The starting design was a 73-residue minibinder that laid two helices against a largely helical surface of the cell division protein ZapA from Sporolituus thermophilus DSM 23256.

Target sequence: MEKHETYTIKNTCGYYEYVHHVMADIAETVSMLSQVVRNLELIKADIDELAEENEELASELRKVLAVGLEKVLNVR

Starting binder sequence: MSLERILSIIESLGKQIAKLEVIIELQKKDPKDMTDEERDEIVAKIVKKRKEEAGELIAEVIRIYNRKKKEKQ

Predicted starting complex, target first:
């Protein structure tokens, strides 16, 4: 069992810094994902509102954004 | 409701995804095996790529908006 490696990783600046950095990145990542979802909701709402004034424009923007946002949001 | 808000959201999405990609790429190597210069190069390449992709979508949205506005007038 590798409790020694966990303790060694924690010992000086190497382990404690790595673990805290990873934990901060995870929390930040969750926050960013929430912001992405919020932004997708906002852009959908904006386009839905636009559809009340110009359904043809809203329809075309939905098509462009469906393809374009998949590219922008694609993480390999 | 304005075009500017839609464009701002697209740009924000590009920035958010760029940061996520940076986090993913930097976790592929042990931090001790990577120089600061290597790290900065990875970040710069990802940021440039994602900014260009968001910019292309922004430009396409602007073109469609201007075309449809012209058709309505």
């Amino acid at each position: 069992m590798e409790k020694h490696e966990t303790y060694t990783i924690k010992n000086t600046c190497g382990y404690y810094e790595y673990v805290h950095h990873v934990m901060a990145d995870i929390a930040e990542t969750v926050s960013m994902l929430s912001q992405v979802v919020r932004n997708l909701e906002l852009i959908k709402a904006d386009i839905d509102e636009l559809a009340e004034e110009n359904e043809e424009l809203a329809s075309e923007l939905r098509k462009v954004l469906a393809v374009g946002l998949e590219k922008v949001l694609n993480v390999r | 409701m304005s075009l500017e808000r839609i464009l701002s959201i697209i740009e924000s999405l590009g920035k958010q995804i760029a940061k996520l990609e940076v986090i993913i790429e930097l976790q592929k190597k042990d931090p001790k095996d990577m120089t600061d210069e290597e790290r900065d190069e990875i970040v710069a390449k990802i940021v440039k790529k994602r900014k260009e992709e968001a910019g292309e979508l922004i430009a396409e949205v602007i073109r469609i908006y201007n075309r449809k506005k012209k058709e309505k007038q």

On the binder's first helix, I6, I9, L13 and L20 followed the target from D46 back to T29, while Q16 hydrogen-bonded to target Q35 and N39. On the second, binder L57, V61 and I64 covered the target stretch from E60 to V72, and binder R50 hydrogen-bonded to the backbone of target K71, V72 and N74. All structures and effects on binding described here were computed predictions, plausible perhaps, but not measured. Each candidate was made from, and compared with, the best design at that point, called the parent.

## Candidate 1: K49E/L57V

The double replacement K49E/L57V was classed as affinity-reducing in the prediction. Binder L57 had rested against target L65, G68, L69 and V72, whereas the shorter valine only grazed the surface. Binder position 49 had no lasting contact in either form. Lost hydrophobic packing was therefore the likelier cause, although the two replacements were not separated.

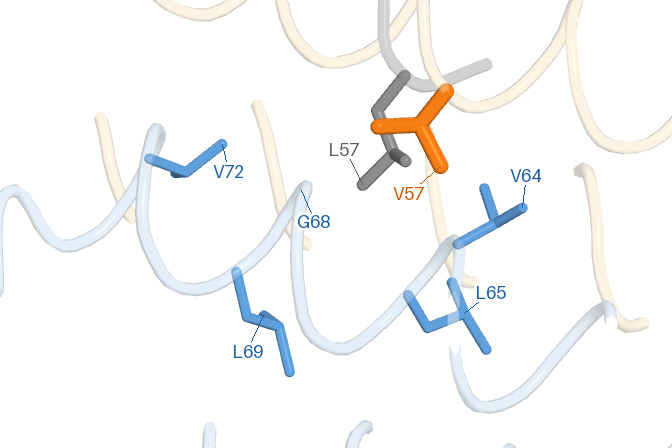
Binder L57V beside target V64, L65, G68, L69 and V72, with the old side chain in gray, the new in orange and target residues in blue. Only one of the repeated predictions is pictured each time, with dashes for its possible hydrogen bonds; the description keeps to bonds found in a majority of the models.

## Candidate 2: L20R

What L20R did to predicted binding was leave it much as it was, and the parent stayed. Binder L20 had touched target T29 and M32. Arginine still lay against M32, and it added a hydrogen bond to T29 and a salt bridge to target D25. The cost of desolvating these groups, or packing lost elsewhere along the first helix, may have cancelled the gain.

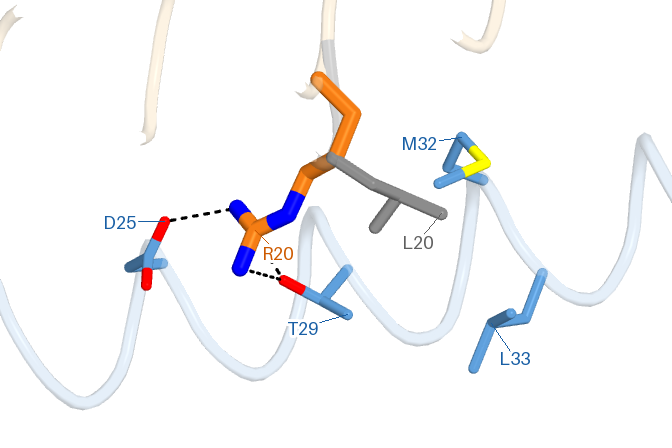
Binder L20R with target D25, T29, M32 and L33.

## Candidate 3: L57W/E60F

L57W/E60F seemed to hurt modelled binding. The binder took up a different pose, in which W57 met target V64 instead of the leucine's patch around G68, and binder position 60 moved from target V64 to target E60. The aromatic rings may have been too bulky for the original arrangement, but neither could be blamed alone.

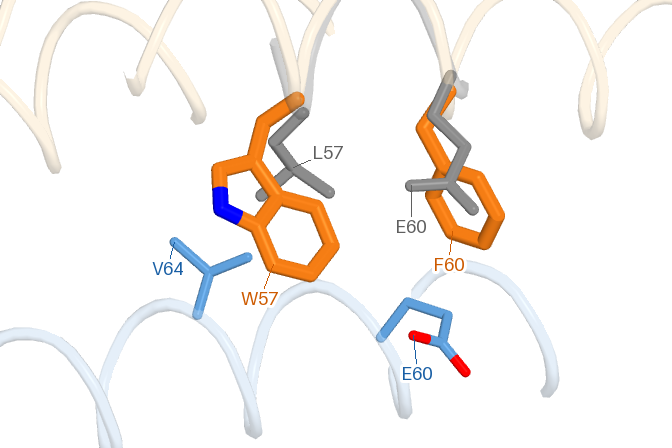
Binder L57W/E60F near target E60 and V64, with the old binder laid onto the new pose.

## Candidate 4: L13Q/K19R

Predicted binding with L13Q/K19R worsened sharply. In the parent, binder L13 sat among target V36, N39 and L73, and binder K19 lay on target M32. The candidate could not be placed reliably, so its contacts were unknown. A polar amide in the leucine's largely nonpolar seat was a plausible cause, though the arginine may have contributed.

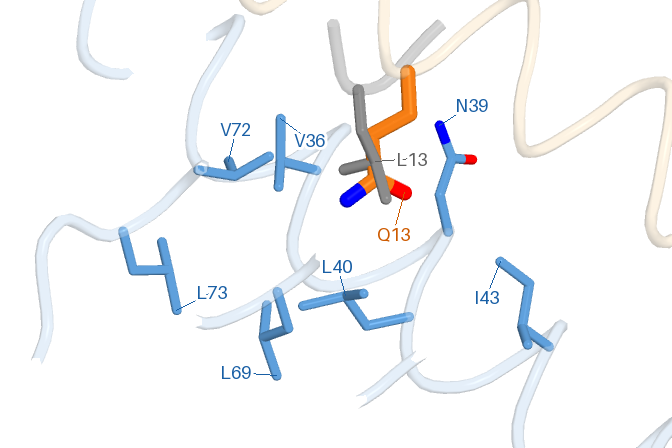
Binder L13Q amid target V36, N39, L40, I43, L69, V72 and L73.

## Candidate 5: I17F/Q27R

For this binder, I17F/Q27R was predicted to hinder binding. Binder F17 kept the isoleucine's contacts with target L73 and V75 and also reached V36, while binder R27 turned a glancing approach to target D25 into a salt bridge. Against these apparent gains, binder L57 lost touch with target V72. The larger ring may have disturbed nearby packing, but the contacts gave no clear explanation.

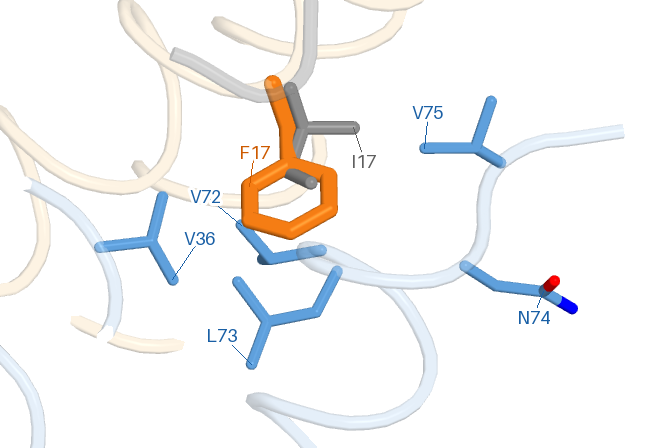
Binder I17F with target V36, V72, L73, N74 and V75.

## Candidate 6: E53D

E53D was classed as neutral for computed affinity and was not retained. Binder E53 had leaned on target K71. The shorter aspartate kept that contact, formed a salt bridge with the lysine and touched target V72. Either acid placed a negative charge beside the lysine, which perhaps explained why chain length mattered so little.

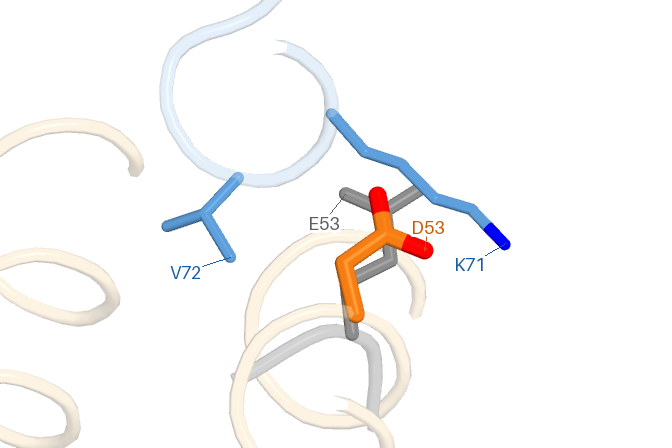
Binder E53D next to target K71 and V72.

## Candidate 7: L57I

The predicted effect of L57I was to weaken binding. Isoleucine kept the contacts with target G68 and L69 but gave up L65 and V72, and packing along the binder's first helix was also rearranged. Since the two side chains are isomers, this single replacement pointed to shape. Leucine, which branches farther from the backbone, apparently fitted the patch beside the glycine better, a reading consistent with the valine and tryptophan candidates.

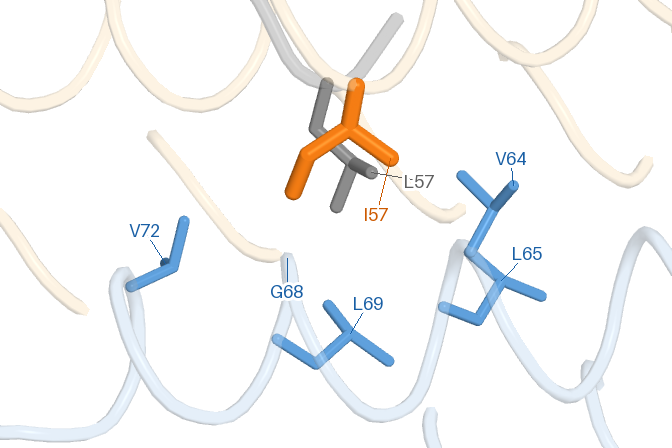
Binder L57I against target V64, L65, G68, L69 and V72.

## Candidate 8: K68L

K68L seemed not to matter for modelled binding, and the parent was kept. Leucine lay against target E56, L57 and E60 as the lysine had, but without its salt bridges to the two glutamates. The bridge from binder R67 to target E60 also disappeared. These ion pairs presumably contributed little net stability, as is common where water competes for the charges.

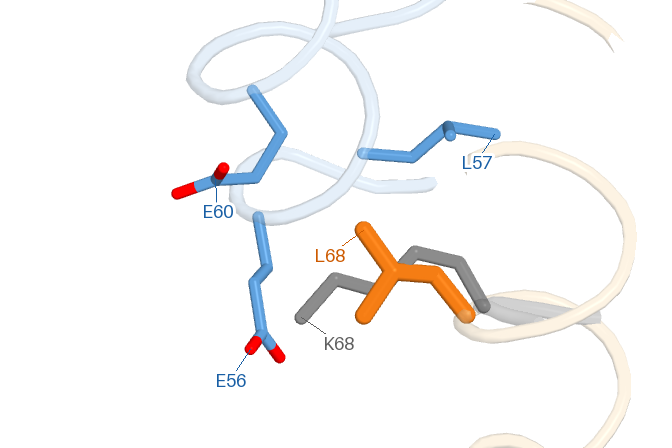
Binder K68L with target E56, L57 and E60.

## Candidate 9: V61L/K68H

Predicted binding with V61L/K68H improved, and this candidate became the parent. Binder V61 had reached only target L61, whereas leucine also met target V64 and L65. Binder H68 stayed against target E56 and L57, with a hydrogen bond to target E60 in place of the lysine's salt bridges. Elsewhere, binder I6 gained target I47 and binder L57 lost target L65. Fuller hydrophobic packing at binder position 61 was an attractive explanation, but neither replacement was tested alone.

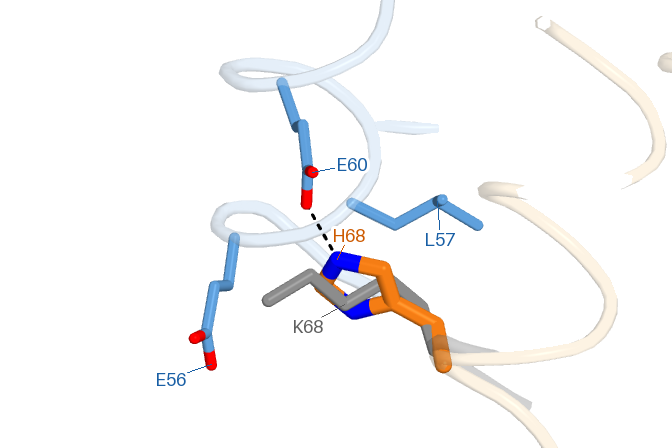
Binder K68H with target E56, L57 and E60.

## Candidate 10: Q16T/L57Q

For the new parent, Q16T/L57Q greatly hindered computed binding. No dependable arrangement of the complex emerged. Threonine was probably too short to reproduce the hydrogen bonds from binder Q16 to target Q35 and N39, and glutamine put a polar group where binder L57 had covered target G68, L69 and V72. With both helices altered at once, the loss could not be apportioned.

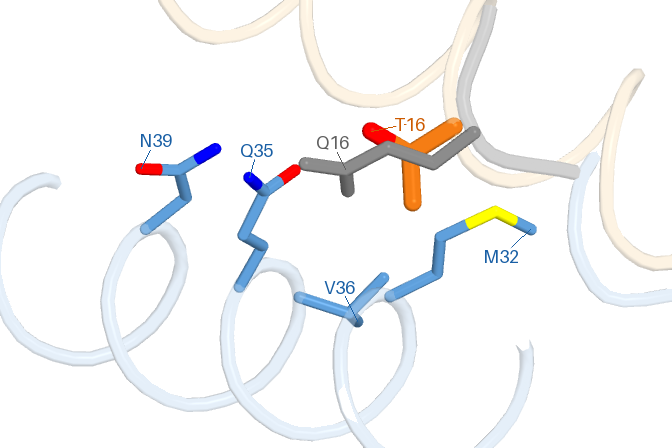
Binder Q16T near target M32, Q35, V36 and N39.

## Candidate 11: E60A/L61Y

The prediction classed E60A/L61Y as strongly affinity-reducing. Binder Y61 still touched target L61, V64 and L65 and added a hydrogen bond to the backbone of target L61. Binder A60 kept little of the glutamate's contact with target V64, and binder I6 lost target I47. These modest changes hardly explained so large a decline. One possibility was that the bulky, polar-tipped tyrosine sat poorly in a site that had accepted valine and leucine.

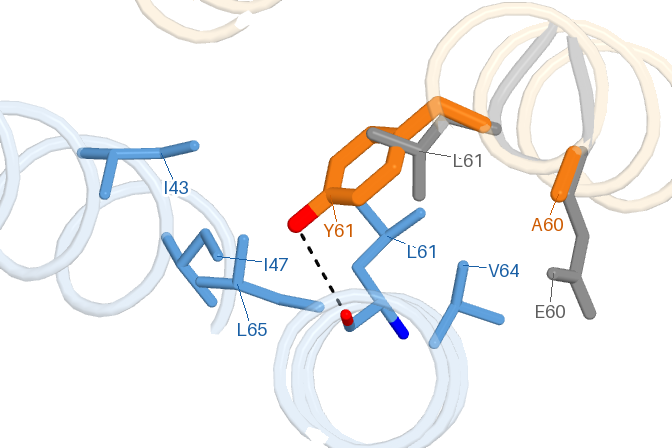
Binder E60A/L61Y with target I43, I47, L61, V64 and L65, the old binder laid onto the new pose.

## Candidate 12: R50I

What R50I did to modelled binding was weaken it. Binder R50 had hydrogen-bonded to the backbone of target V72, whereas isoleucine found no lasting partner. The pose shifted, separating binder I6 from target I47 and breaking a salt bridge between binder K19 and target E28. Backbone carbonyls at the end of a helix are available to a long, positively charged donor, so the arginine probably helped hold the binder in register.

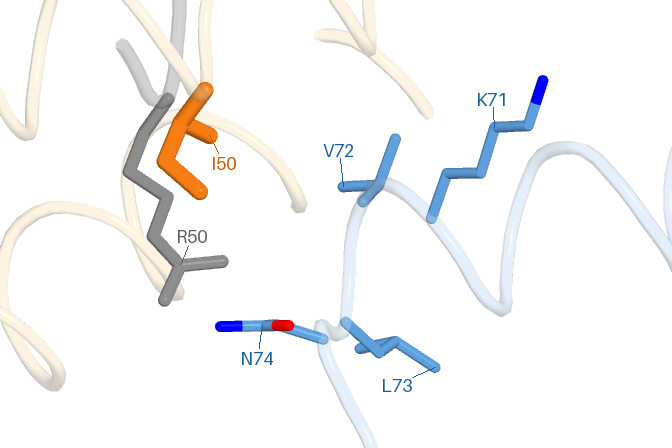
Binder R50I beside target K71, V72, L73 and N74.

## Candidate 13: I17S

I17S seemed to help predicted binding, and it joined V61L/K68H in the parent. Binder I17 had rested on target L73. Serine kept that contact and added a hydrogen bond to the backbone of target V72. Binder R50 also regained its bond to the backbone of target K71, and binder E53 and A54 closed onto target V72. A small hydroxyl side chain apparently both satisfied this helix end and let its neighbours approach.

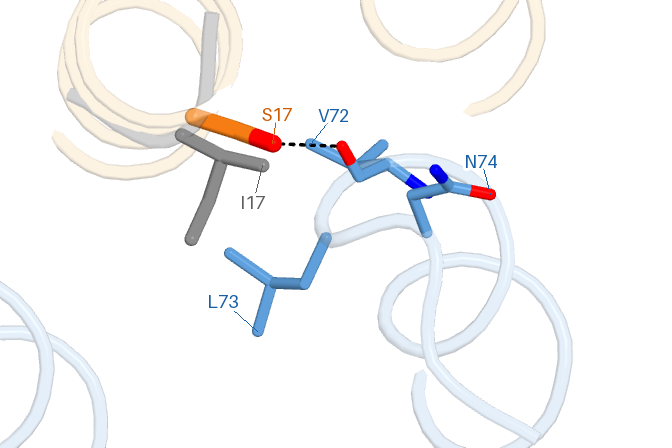
Binder I17S with target V72, L73 and N74, the old binder laid onto the new pose.

## Candidate 14: E21S/Q27N

Computed binding with E21S/Q27N worsened. Binder position 21 only brushed target N74 before and after, while position 27 exchanged a faint contact with target A24 for a hydrogen bond to D25. The pose shifted, bringing binder I23 against target D25 and E28. Binder K15 lost the contacts it had in the parent with target Y15 and Y18, and binder K19 left Y18. Which change mattered remained unclear.

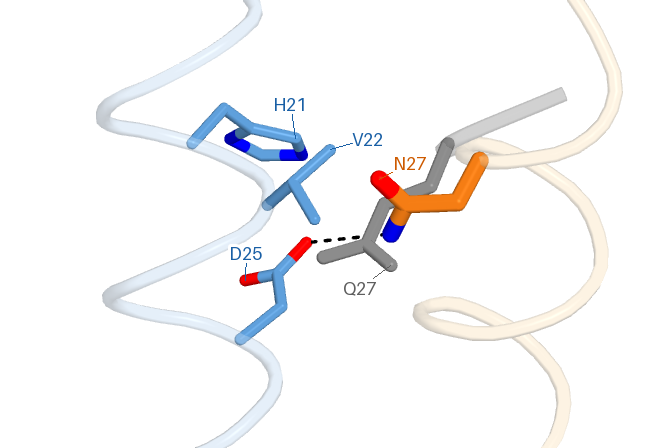
Binder Q27N near target H21, V22 and D25, with the old binder laid onto the new pose.

## Candidate 15: K19M

For this binder, K19M was expected to hinder binding. Binder K19 had laid its chain along target Y18, V22 and M32 and paired its charge with target E28. Methionine touched target Y15, Y18 and M32 but could not form the salt bridge. Nearby, binder K15 left both tyrosines and binder I23 left target A24. The site appeared to favor lysine's particular combination of a slender chain and a charged tip.

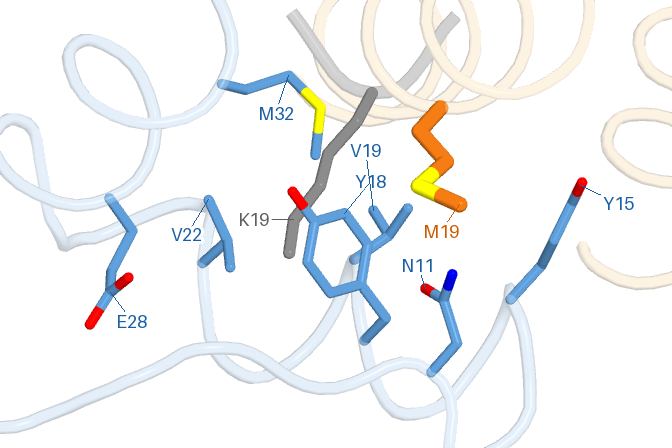
Binder K19M among target Y15, Y18, V22, E28 and M32.

## Candidate 16: I9H/A54L

I9H/A54L was classed as markedly reducing predicted affinity. Binder I9 had fitted against target N39, L42 and I43; histidine hydrogen-bonded to the first and still touched the others. Binder L54 met target V72, as the alanine had. The pose shifted, however, and contacts were traded along the first helix. A polar ring on a mostly nonpolar patch, crowding at target V72, or both could have been responsible.

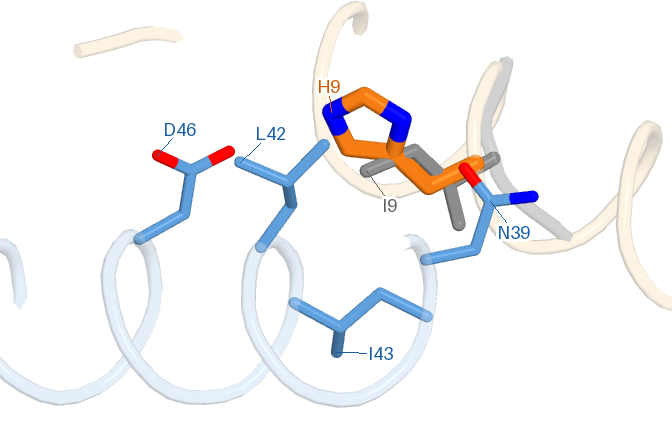
Binder I9H with target N39, L42, I43 and D46.

## Candidate 17: R67A

R67A left modelled binding essentially as it was and was not carried forward. Alanine removed the salt bridge from binder R67 to target E60, and binder I64 lost contact with the same glutamate. As with K68L, charge pairing at this end of the interface appeared dispensable.

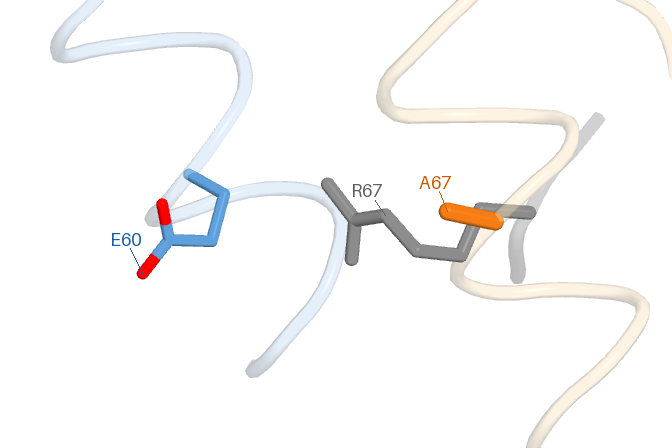
Binder R67A opposite target E60.

## Candidate 18: S2K

S2K seemed to make no real difference to predicted binding, so the parent stood. Binder S2 had no stable partner, whereas lysine lay against target E53 and formed a salt bridge with it. Meanwhile, binder A54 and L57 lost target V72. The new ion pair was either worth little or offset by that loss.

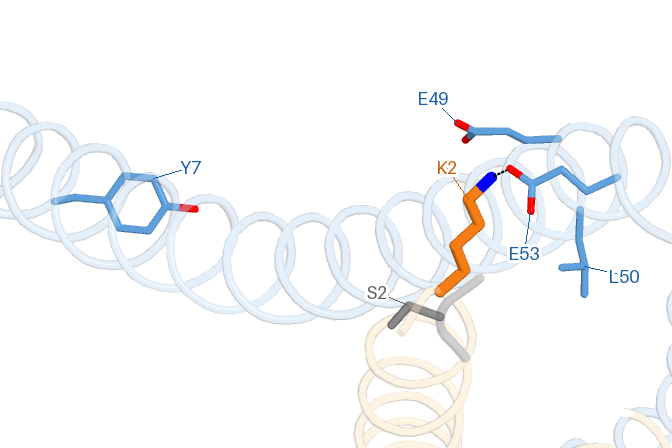
Binder S2K with target Y7, E49, L50 and E53.

## Candidate 19: E4N

Computed binding with E4N held, and the parent was retained. Neither side chain at binder position 4 engaged the target steadily. The pose nevertheless shifted, taking binder K15 off target Y15 and Y18 and binder K19 off Y18. The same contacts had been lost with E21S/Q27N, which suggested that their loss alone did not explain that candidate's decline.

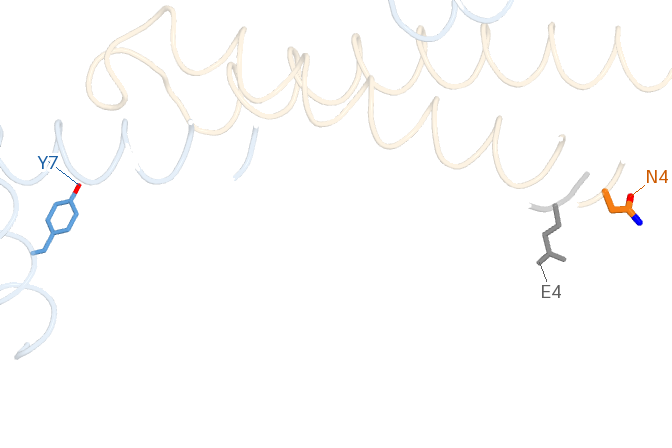
Binder E4N with target Y7.

## The resulting design

The best design was candidate 13, which carried I17S/V61L/K68H. It was predicted to bind far better than the starting design, and its interface was modelled with confidence.

Final binder sequence: MSLERILSIIESLGKQSAKLEVIIELQKKDPKDMTDEERDEIVAKIVKKRKEEAGELIAELIRIYNRHKKEKQ

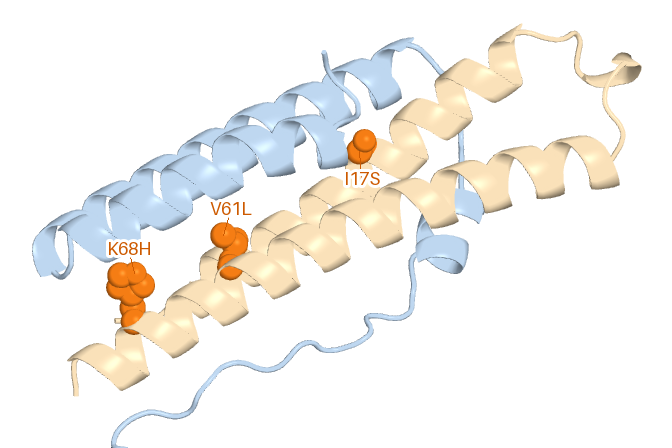
The whole final complex, with the target in pale blue, the binder in pale orange and the I17S/V61L/K68H side chains as orange spheres.

The predictions favored closely fitted aliphatic side chains along the target surface from L61 to V72. Leucine was preferred at binder position 57, where even isoleucine fell short, and leucine at binder position 61 was part of an improving pair with H68. On the first helix, the best design kept nonpolar I9 and L13 and hydrogen-bonding Q16, although these were tested only in double replacements.

Where the target helix ended around V72, the predictions favored hydrogen-bond donors to the backbone: a small serine at binder position 17 and a long arginine at 50. They also favored lysine at binder position 19, within reach of target E28. Salt bridges added or removed at binder positions 2, 20, 53, 67 and 68 made little difference in single replacements. The changes to avoid, on the less certain evidence of paired replacements, were polar groups at binder positions 9, 13 and 57, aromatic rings at 17, 57 and 61, and added bulk at 54.